# Substitutions in a nanobody against a DUF4440 domain-containing protein

The target is a DUF4440 domain-containing protein from Burkholderiales.

Target sequence: MPRPLNEQQAIHALYSRMHRAMVASDTRTLASMLTDDFCLVHMTGYDQPRSEWLAHIESGQMRYHNSVEEDVVVKVDGNKATLRGRNRVNADIWGARGIWPLQLDIDLTLHDGQWLMSGARASTY

Starting nanobody, numbered sequentially rather than by an antibody scheme: QVQLVETGGGLVQPGGSLRLSCTASGFTFSRRWMTWYRQAPGKQRELVAVISNDGRFTNYTDSVRGRFTISRDNTKNMVYLQMNSLKPEDTAVYYCNVWMTNSWGQGTQVTVSS

Predicted structure:
Amino acid sequence: MPRPLNEQQAIHALYSRMHRAMVASDTRTLASMLTDDFCLVHMTGYDQPRSEWLAHIESGQMRYHNSVEEDVVVKVDGNKATLRGRNRVNADIWGARGIWPLQLDIDLTLHDGQWLMSGARASTY
Amino acid sequence: QVQLVETGGGLVQPGGSLRLSCTASGFTFSRRWMTWYRQAPGKQRELVAVISNDGRFTNYTDSVRGRFTISRDNTKNMVYLQMNSLKPEDTAVYYCNVWMTNSWGQGTQVTVSS
Repeated sequence: MPRPLNEQQAIHALYSRMHRAMVASDTRTLASMLTDDFCLVHMTGYDQPRSEWLAHIESGQMRYHNSVEEDVVVKVDGNKATLRGRNRVNADIWGARGIWPLQLDIDLTLHDGQWLMSGARASTY
Repeated sequence: QVQLVETGGGLVQPGGSLRLSCTASGFTFSRRWMTWYRQAPGKQRELVAVISNDGRFTNYTDSVRGRFTISRDNTKNMVYLQMNSLKPEDTAVYYCNVWMTNSWGQGTQVTVSS
């Protein structure tokens, strides 16, 4: 596996891995990327706790079929970072099936040499 | 406590139109995405339409696209479903819902019959 050249590349790779885990319904890998207090704020106005998001992926209420990355912007500031990611996501979200132009605004913190996602806000672009 | 009350159902001939209304209370309506679902006898409940909190994003199941229009009025806490060119296969109980929740009303019956 190639070594990341800088923190921006490492965080971008984490975001890409997150989307692959979402598509695979791999909640164990997803959980390893998130802080314990992670919350996903949906564009619907629903603040979804970490455990509930993972449970909904496991149950199929949130099923991600594929994801195509279009744009990623990363900003690193010491032990904190932000990422804005834009993907075209083919998903079934509580029965709403389609291709979603998904923007995620992700907060990250560095813990013991590992970047973890501490929160995310979903919108469309 | 979320409360949803659907109205506007009825009996209509094929090709006819109906407008369903949903009155919502017990939550911050203008911050939530709203949906219509339907359930025909012996079938699972299926999503019909979704509308974003500000009304700028809508989406529909394929069988109703171009015939049904979801809309909302955030000043009245209302969501609507305009149903045109109705077909017998649209016969169902229609429910509005706060998307991604298990908050349901009693629904309103739509029957399309010649």

All structures and outcomes here are computed predictions, and real binding may differ.

## Asn59→Trp and Asn102→Tyr

The binder's Asn59, in CDR2, grazes target Arg97, while its Asn102, in CDR3, grazes target Trp94. With both replaced, the variant comes out ahead of the starting design in the prediction and becomes the reference, the design on which further substitutions are made and judged.

Trp59 lies against target Gly95 and Ala96 and hydrogen-bonds to the Arg97 backbone. Tyr102 rests on target Trp94 and hydrogen-bonds to Gln61. The larger rings probably bridge gaps that asparagine leaves open, though neither can be credited alone.

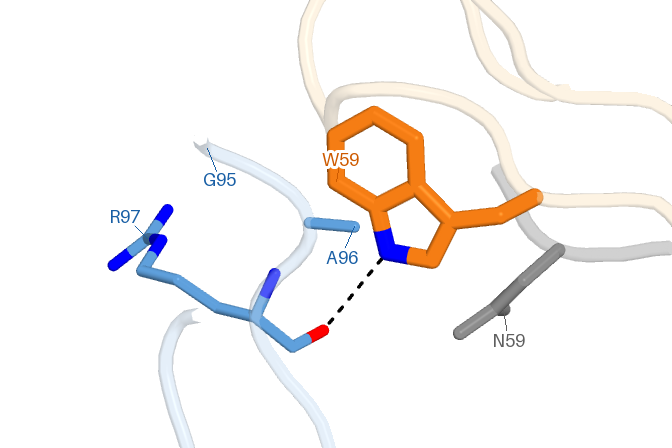
Asn59→Trp, with the old side chain gray, the new one orange, and target Gly95, Ala96 and Arg97 blue. These views use one predicted model apiece and draw its polar contacts as dashes; the text follows the consensus of the predictions, so the two can differ.

## Trp99→Ser

Trp99, in the binder's CDR3, sits among target Thr44, Ile93, Trp94, Ala96 and Trp100. Serine comes out far behind the reference, with no reliably predicted binding mode. A small polar side chain presumably cannot cover this largely hydrophobic patch.

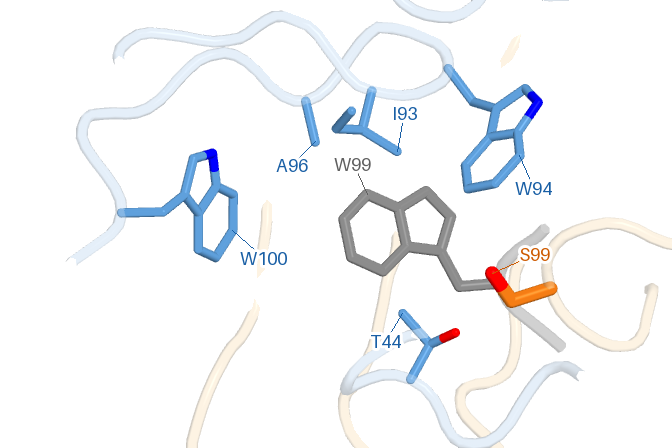
Trp99→Ser beside target Thr44, Ile93, Trp94, Ala96 and Trp100.

## Arg31→Lys

In CDR1, binder Arg31 only brushes target Thr44 and Gly45. The prediction puts lysine about level, so arginine stays. Lysine makes the same marginal contacts and keeps the positive charge, suggesting that arginine's particular shape matters little.

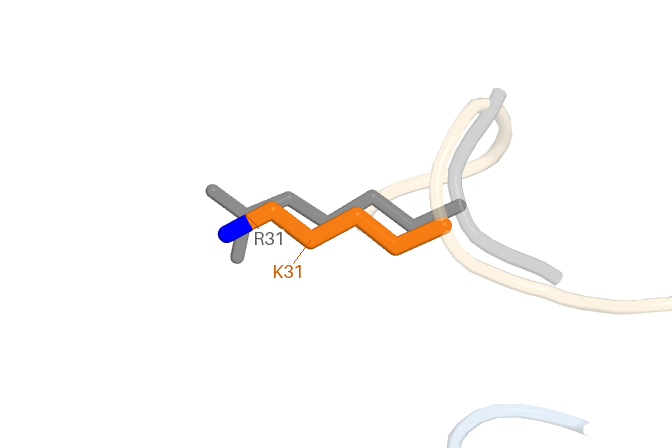
Arg31→Lys, with no target residue near enough to draw.

## Trp59→Ile and Met100→Leu

Binder Trp59 engages the target from Gly95 to Arg97, and Met100, in CDR3, contacts target His42, Thr44, Tyr46 and Trp94. The pair falls far behind, and the nanobody cannot be placed with confidence. Isoleucine has no side-chain hydrogen-bond donor and leucine is less pliable than methionine, so either could be responsible.

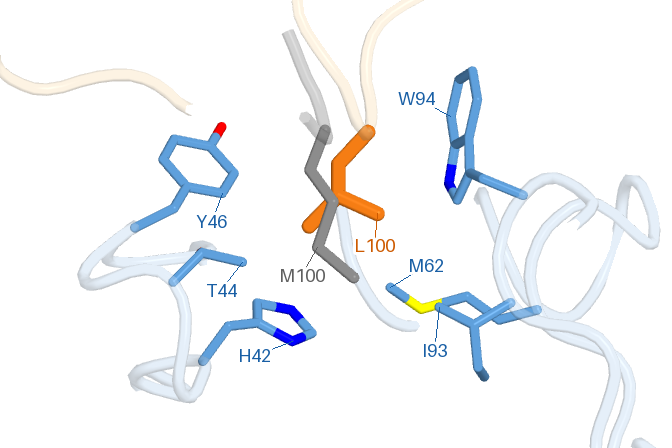
Met100→Leu among target His42, Thr44, Tyr46, Met62, Ile93 and Trp94.

## Trp59→Tyr

The binder's Trp59 covers target Gly95 and Ala96 and hydrogen-bonds to the Arg97 backbone. Tyrosine comes out roughly even, and tryptophan is retained. The new ring loses Gly95 but preserves the Ala96 contact and the hydrogen bond, so an aromatic side chain with a donor may suffice.

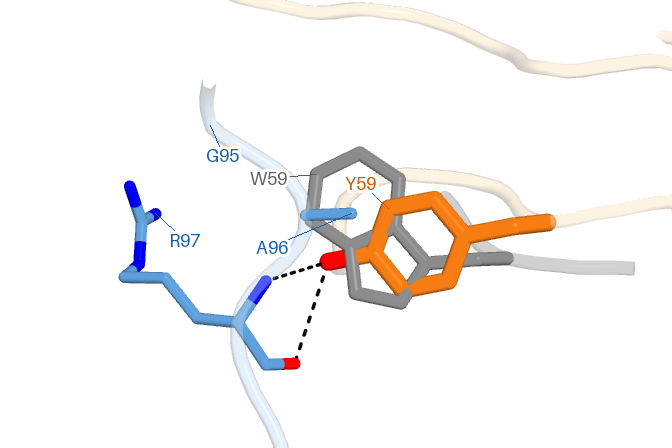
Trp59→Tyr against target Gly95, Ala96 and Arg97.

## Met100→Trp

Binder Met100 lies between target His42, Thr44, Tyr46 and Trp94. Tryptophan here comes out behind in the prediction. It gains target Met62 and Ile93 and loses Tyr46. The contacts do not clearly explain the result, although a rigid ring may fit less comfortably than a flexible chain.

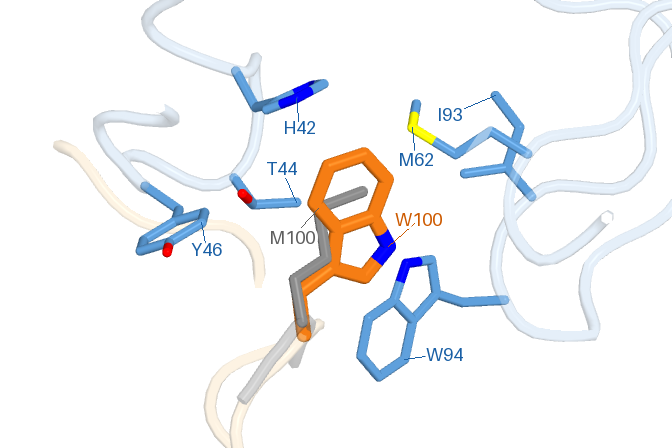
Met100→Trp among target His42, Thr44, Tyr46, Met62, Ile93 and Trp94.

## Arg31→Glu and Thr101→Val

Both binder residues are peripheral, with Arg31 skimming target Thr44 and Gly45, and Thr101, in CDR3, skimming target Trp94. This trial ends far behind the reference and yields no dependable model of the complex. Such faint contacts cannot explain that; the charge reversal or the lost threonine hydroxyl might contribute.

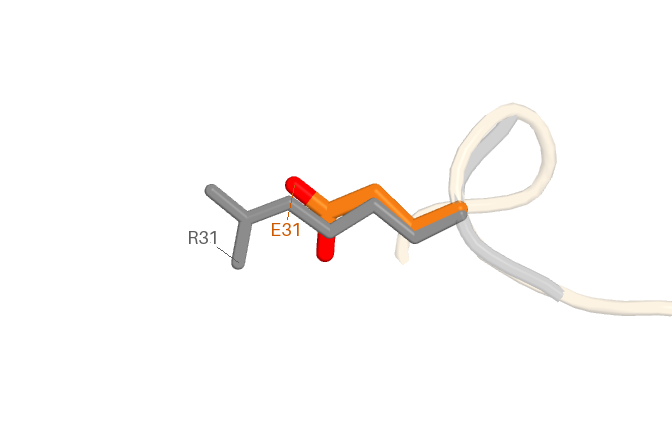
Arg31→Glu laid onto the earlier design's pose, with no target residue close enough to draw.

## Phe57→Val

Phe57, in the binder's CDR2, leans on target Trp100. Valine leaves the prediction essentially unchanged and is not adopted. It scarcely reaches target Trp100 and Thr124, which suggests that the ring contributes little in this reference.

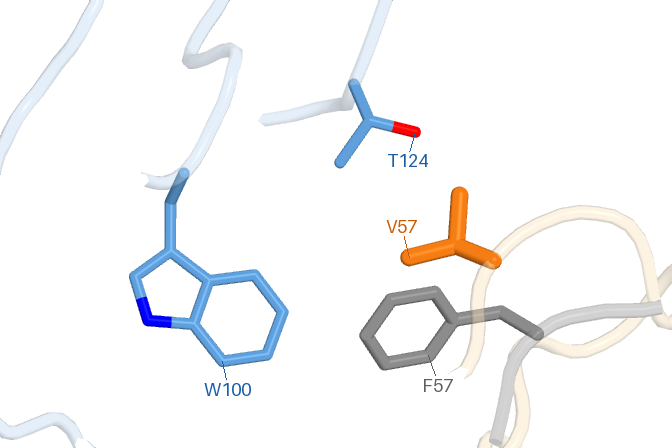
Phe57→Val near target Trp100 and Thr124.

## Trp99→Phe

Binder Trp99 spans target Thr44, Ile93, Trp94, Ala96 and Trp100. Phenylalanine comes out ahead and enters the reference.

The smaller ring keeps target Thr44, Ile93 and Trp94. Elsewhere, binder Arg32 gains contact with target Tyr46, binder Trp33 with target Trp100, and binder Met100 with target Met62. Phenylalanine seems to cover the core of the hydrophobic patch while letting its neighbours settle closer.

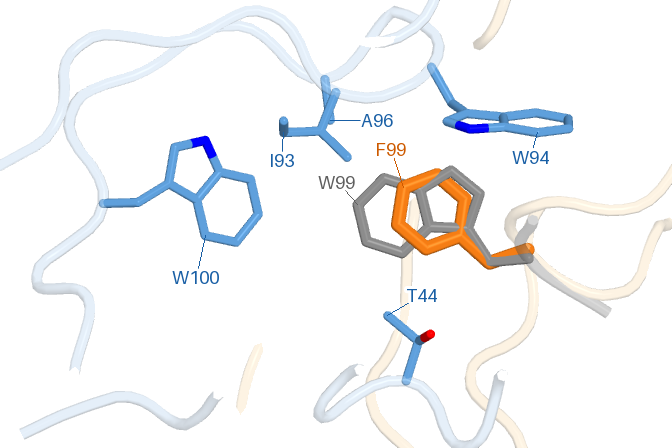
Trp99→Phe beside target Thr44, Ile93, Trp94, Ala96 and Trp100.

## Thr101→Tyr

The binder's Thr101 makes only glancing contact with target Trp94. The prediction places tyrosine behind the reference. Its ring engages Trp94 no further, while binder Tyr102 switches its hydrogen bond from target Gln61 to His56, and binder Arg32 loses its bond to target Thr44. The added bulk may disturb neighbouring interactions.

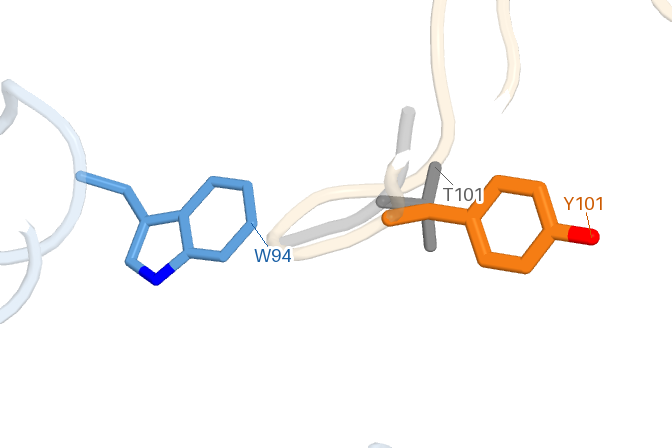
Thr101→Tyr near target Trp94.

## Arg32→Ile

Binder Arg32, in CDR1, hydrogen-bonds to the backbone of target Thr44 and lies along Gly45 and Tyr46. Isoleucine comes out behind. It contacts only Thr44, without the hydrogen bond, and binder Phe99 loses target Trp94. A short, branched side chain probably lacks the reach and polarity that suit this stretch.

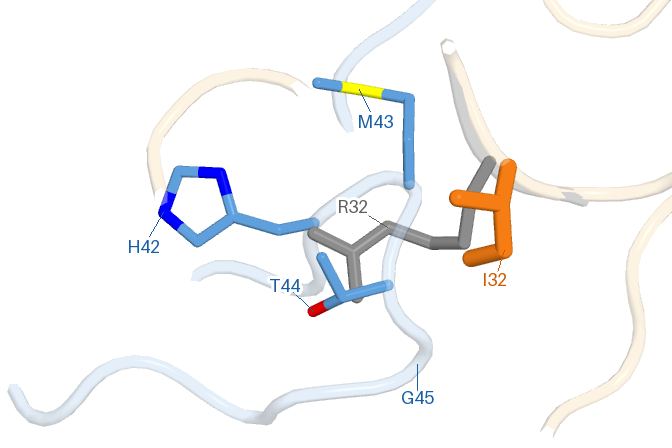
Arg32→Ile, with the old binder laid onto the new pose, beside target His42, Met43, Thr44 and Gly45.

## Phe99→Pro

Phe99 of the binder rests against target Thr44, Ile93 and Trp94. With proline, the design drops far behind and its placement becomes uncertain. Proline removes the aromatic surface and restricts the backbone, which may also distort CDR3.

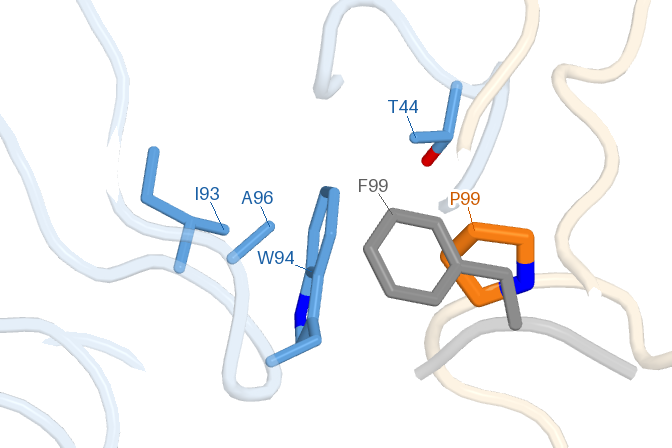
Phe99→Pro beside target Thr44, Ile93, Trp94 and Ala96.

## Arg31→Asp

Binder Arg31 sits at the fringe of target Thr44 and Gly45. Aspartate comes out behind in the prediction. It still brushes Thr44, while binder Met100 loses target Tyr46. Since lysine is tolerated and the glutamate-containing pair fares badly, charge may matter more here than direct contact.

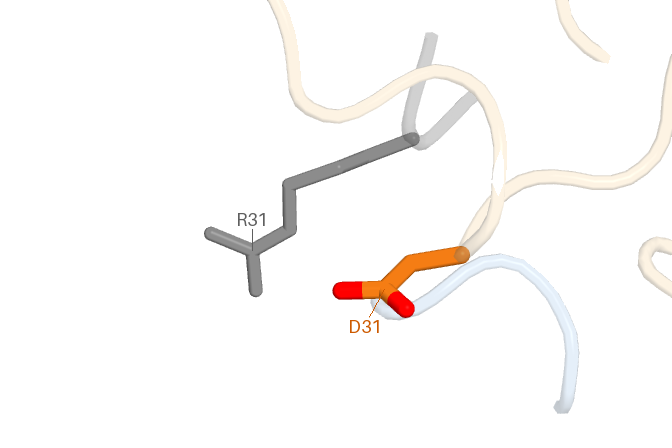
Arg31→Asp, with no target residue within drawing distance.

## Arg32→Asn and Val50→Met

Binder Arg32 bonds to the target's Thr44 backbone and contacts Gly45 and Tyr46, while Val50, in CDR2, just reaches target Ala96. Together the substitutions finish behind the reference.

Met50 meets target Ala96 and Trp100, but Asn32 merely grazes target Thr44, and binder Trp33 loses its hydrogen bonds to target Met43 and Thr44. The CDR1 losses plausibly outweigh the new packing, though the trial does not separate the substitutions.

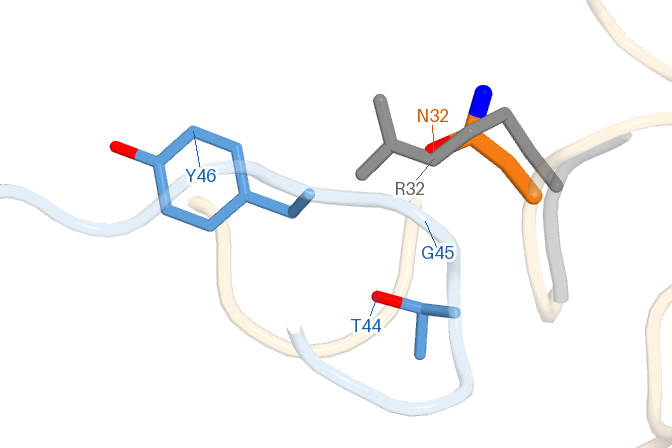
Arg32→Asn beside target Thr44, Gly45 and Tyr46.

## Trp59→Phe

The binder's Trp59 lies over target Gly95 and Ala96, hydrogen-bonded to the Arg97 backbone. Phenylalanine falls behind. It contacts Ala96 and Arg97 but forms no hydrogen bond. Because tyrosine keeps that bond and holds level in an earlier reference, the missing donor is the likely cause.

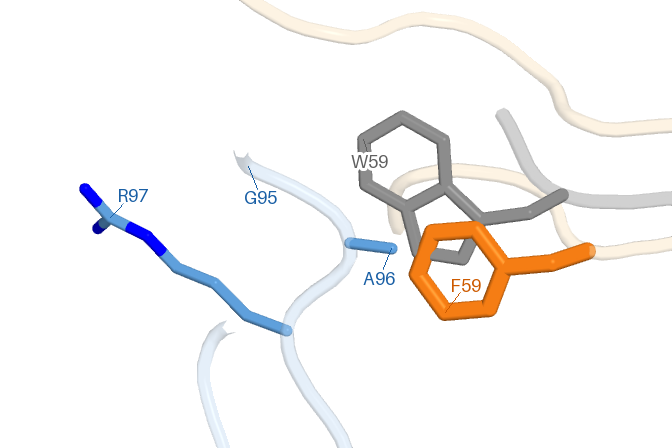
Trp59→Phe against target Gly95, Ala96 and Arg97.

## Trp33→Gly

Trp33, in the binder's CDR1, contacts target Met43, Thr44 and Trp100. It hydrogen-bonds to the Met43 backbone, and its own backbone bonds to that of Thr44. Glycine comes out far ahead in the prediction and is carried into the reference.

Gly33 itself hardly meets the target, but CDR2 gains contacts. Binder Ser52 rests on target Thr44, binder Asn53 forms a backbone-to-backbone hydrogen bond with that residue, and binder Phe57 reaches target Met43. Meanwhile, binder Arg32 gives up its bond to Thr44 and its contact with Gly45. Despite its own interactions, the bulky tryptophan apparently holds CDR2 away from this target loop.

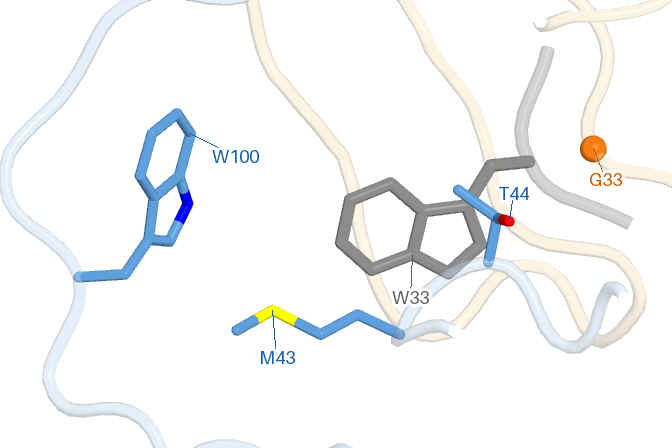
Trp33→Gly beside target Met43, Thr44 and Trp100.

## Arg32→Trp and Phe99→Gln

Binder Arg32 now leans on target Tyr46, and binder Phe99 on target Thr44, Ile93 and Trp94. The double substitution lands far behind, without a trustworthy predicted complex. Polar glutamine probably suits the hydrophobic patch poorly, as serine seems to, but bulk at position 32 may also contribute.

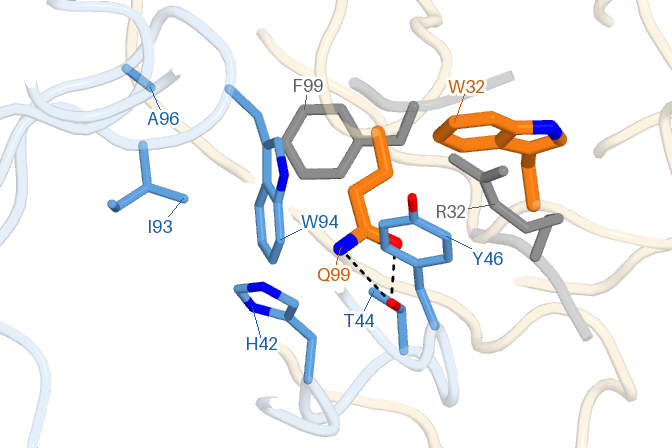
Phe99→Gln and Arg32→Trp among target His42, Thr44, Tyr46, Ile93, Trp94 and Ala96.

## Arg32→Lys and Tyr102→Lys

The binder's Arg32 contacts target Tyr46, while its Tyr102 rests on target Trp94 and hydrogen-bonds to Gln61. The lysines come out behind the reference. Lys32 only skims Tyr46, and Lys102 keeps Trp94 but loses the Gln61 bond. Either loss could account for the outcome.

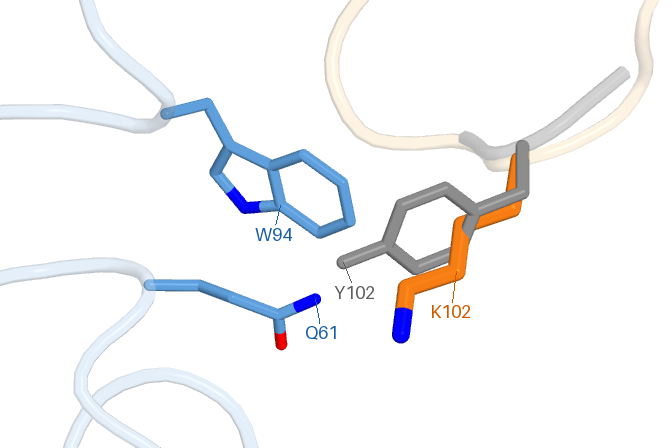
Tyr102→Lys beside target Gln61 and Trp94.

## Phe99→Ala

Binder Phe99 covers target Thr44, Ile93 and Trp94. Alanine puts the design behind in the prediction. It makes no consistent target contact, binder Phe57 loses target Thr44, and binder Trp59 loses its bond to target Arg97. The ring therefore seems to support CDR2's contacts as well as making its own.

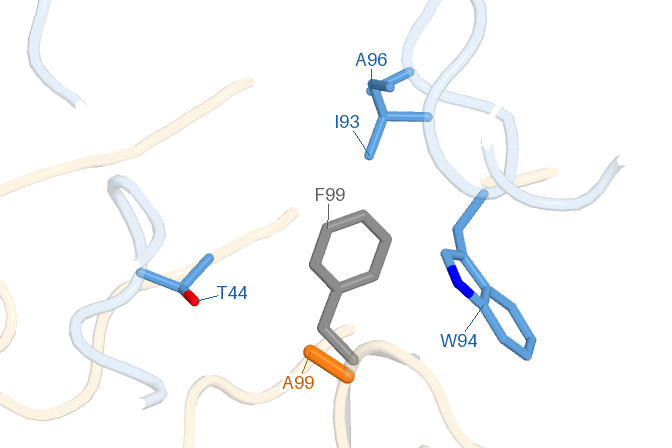
Phe99→Ala beside target Thr44, Ile93, Trp94 and Ala96.

## The final design and what the predictions favor

The best design combines Trp33→Gly, Asn59→Trp, Trp99→Phe and Asn102→Tyr. It comes out far ahead of the start, with a confidently predicted interface.

Final sequence: QVQLVETGGGLVQPGGSLRLSCTASGFTFSRRGMTWYRQAPGKQRELVAVISNDGRFTWYTDSVRGRFTISRDNTKNMVYLQMNSLKPEDTAVYYCNVFMTYSWGQGTQVTVSS

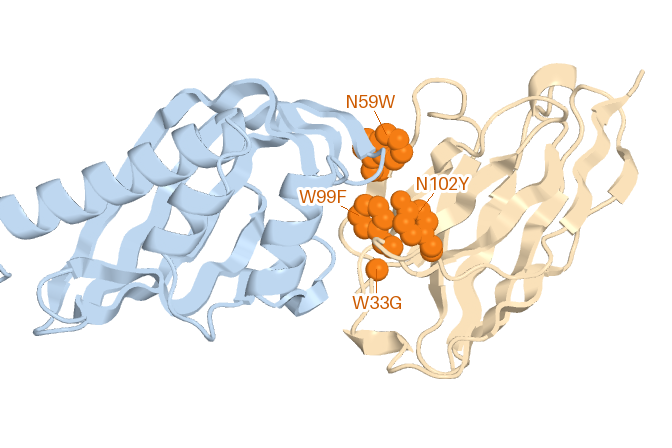
The final complex, with the target pale blue, the binder pale orange, and side chains that differ from the start as orange spheres.

In the binder's CDR3, the predictions favor an aromatic ring at position 99 against target Thr44, Ile93 and Trp94, with phenylalanine preferred to tryptophan. Flexible methionine suits position 100. Tyrosine at 102 links target Trp94 and Gln61, although it is only tested alongside other substitutions.

In CDR2, position 59 favors tryptophan or tyrosine, rings able to hydrogen-bond to the target's Arg97 backbone, while framework Leu47 covers target Gly95 and Ala96. In CDR1, glycine at 33 appears to let binder Ser52, Asn53 and Phe57 close around target Met43 to Gly45. Arginine is favored at 32, beside target Tyr46, and a positive charge at 31.

The predictions argue against small or polar residues and proline at binder position 99, a side chain without a donor at 59, a shorter one at 32, negative charge at 31, and large rings at 33, 100 and 101.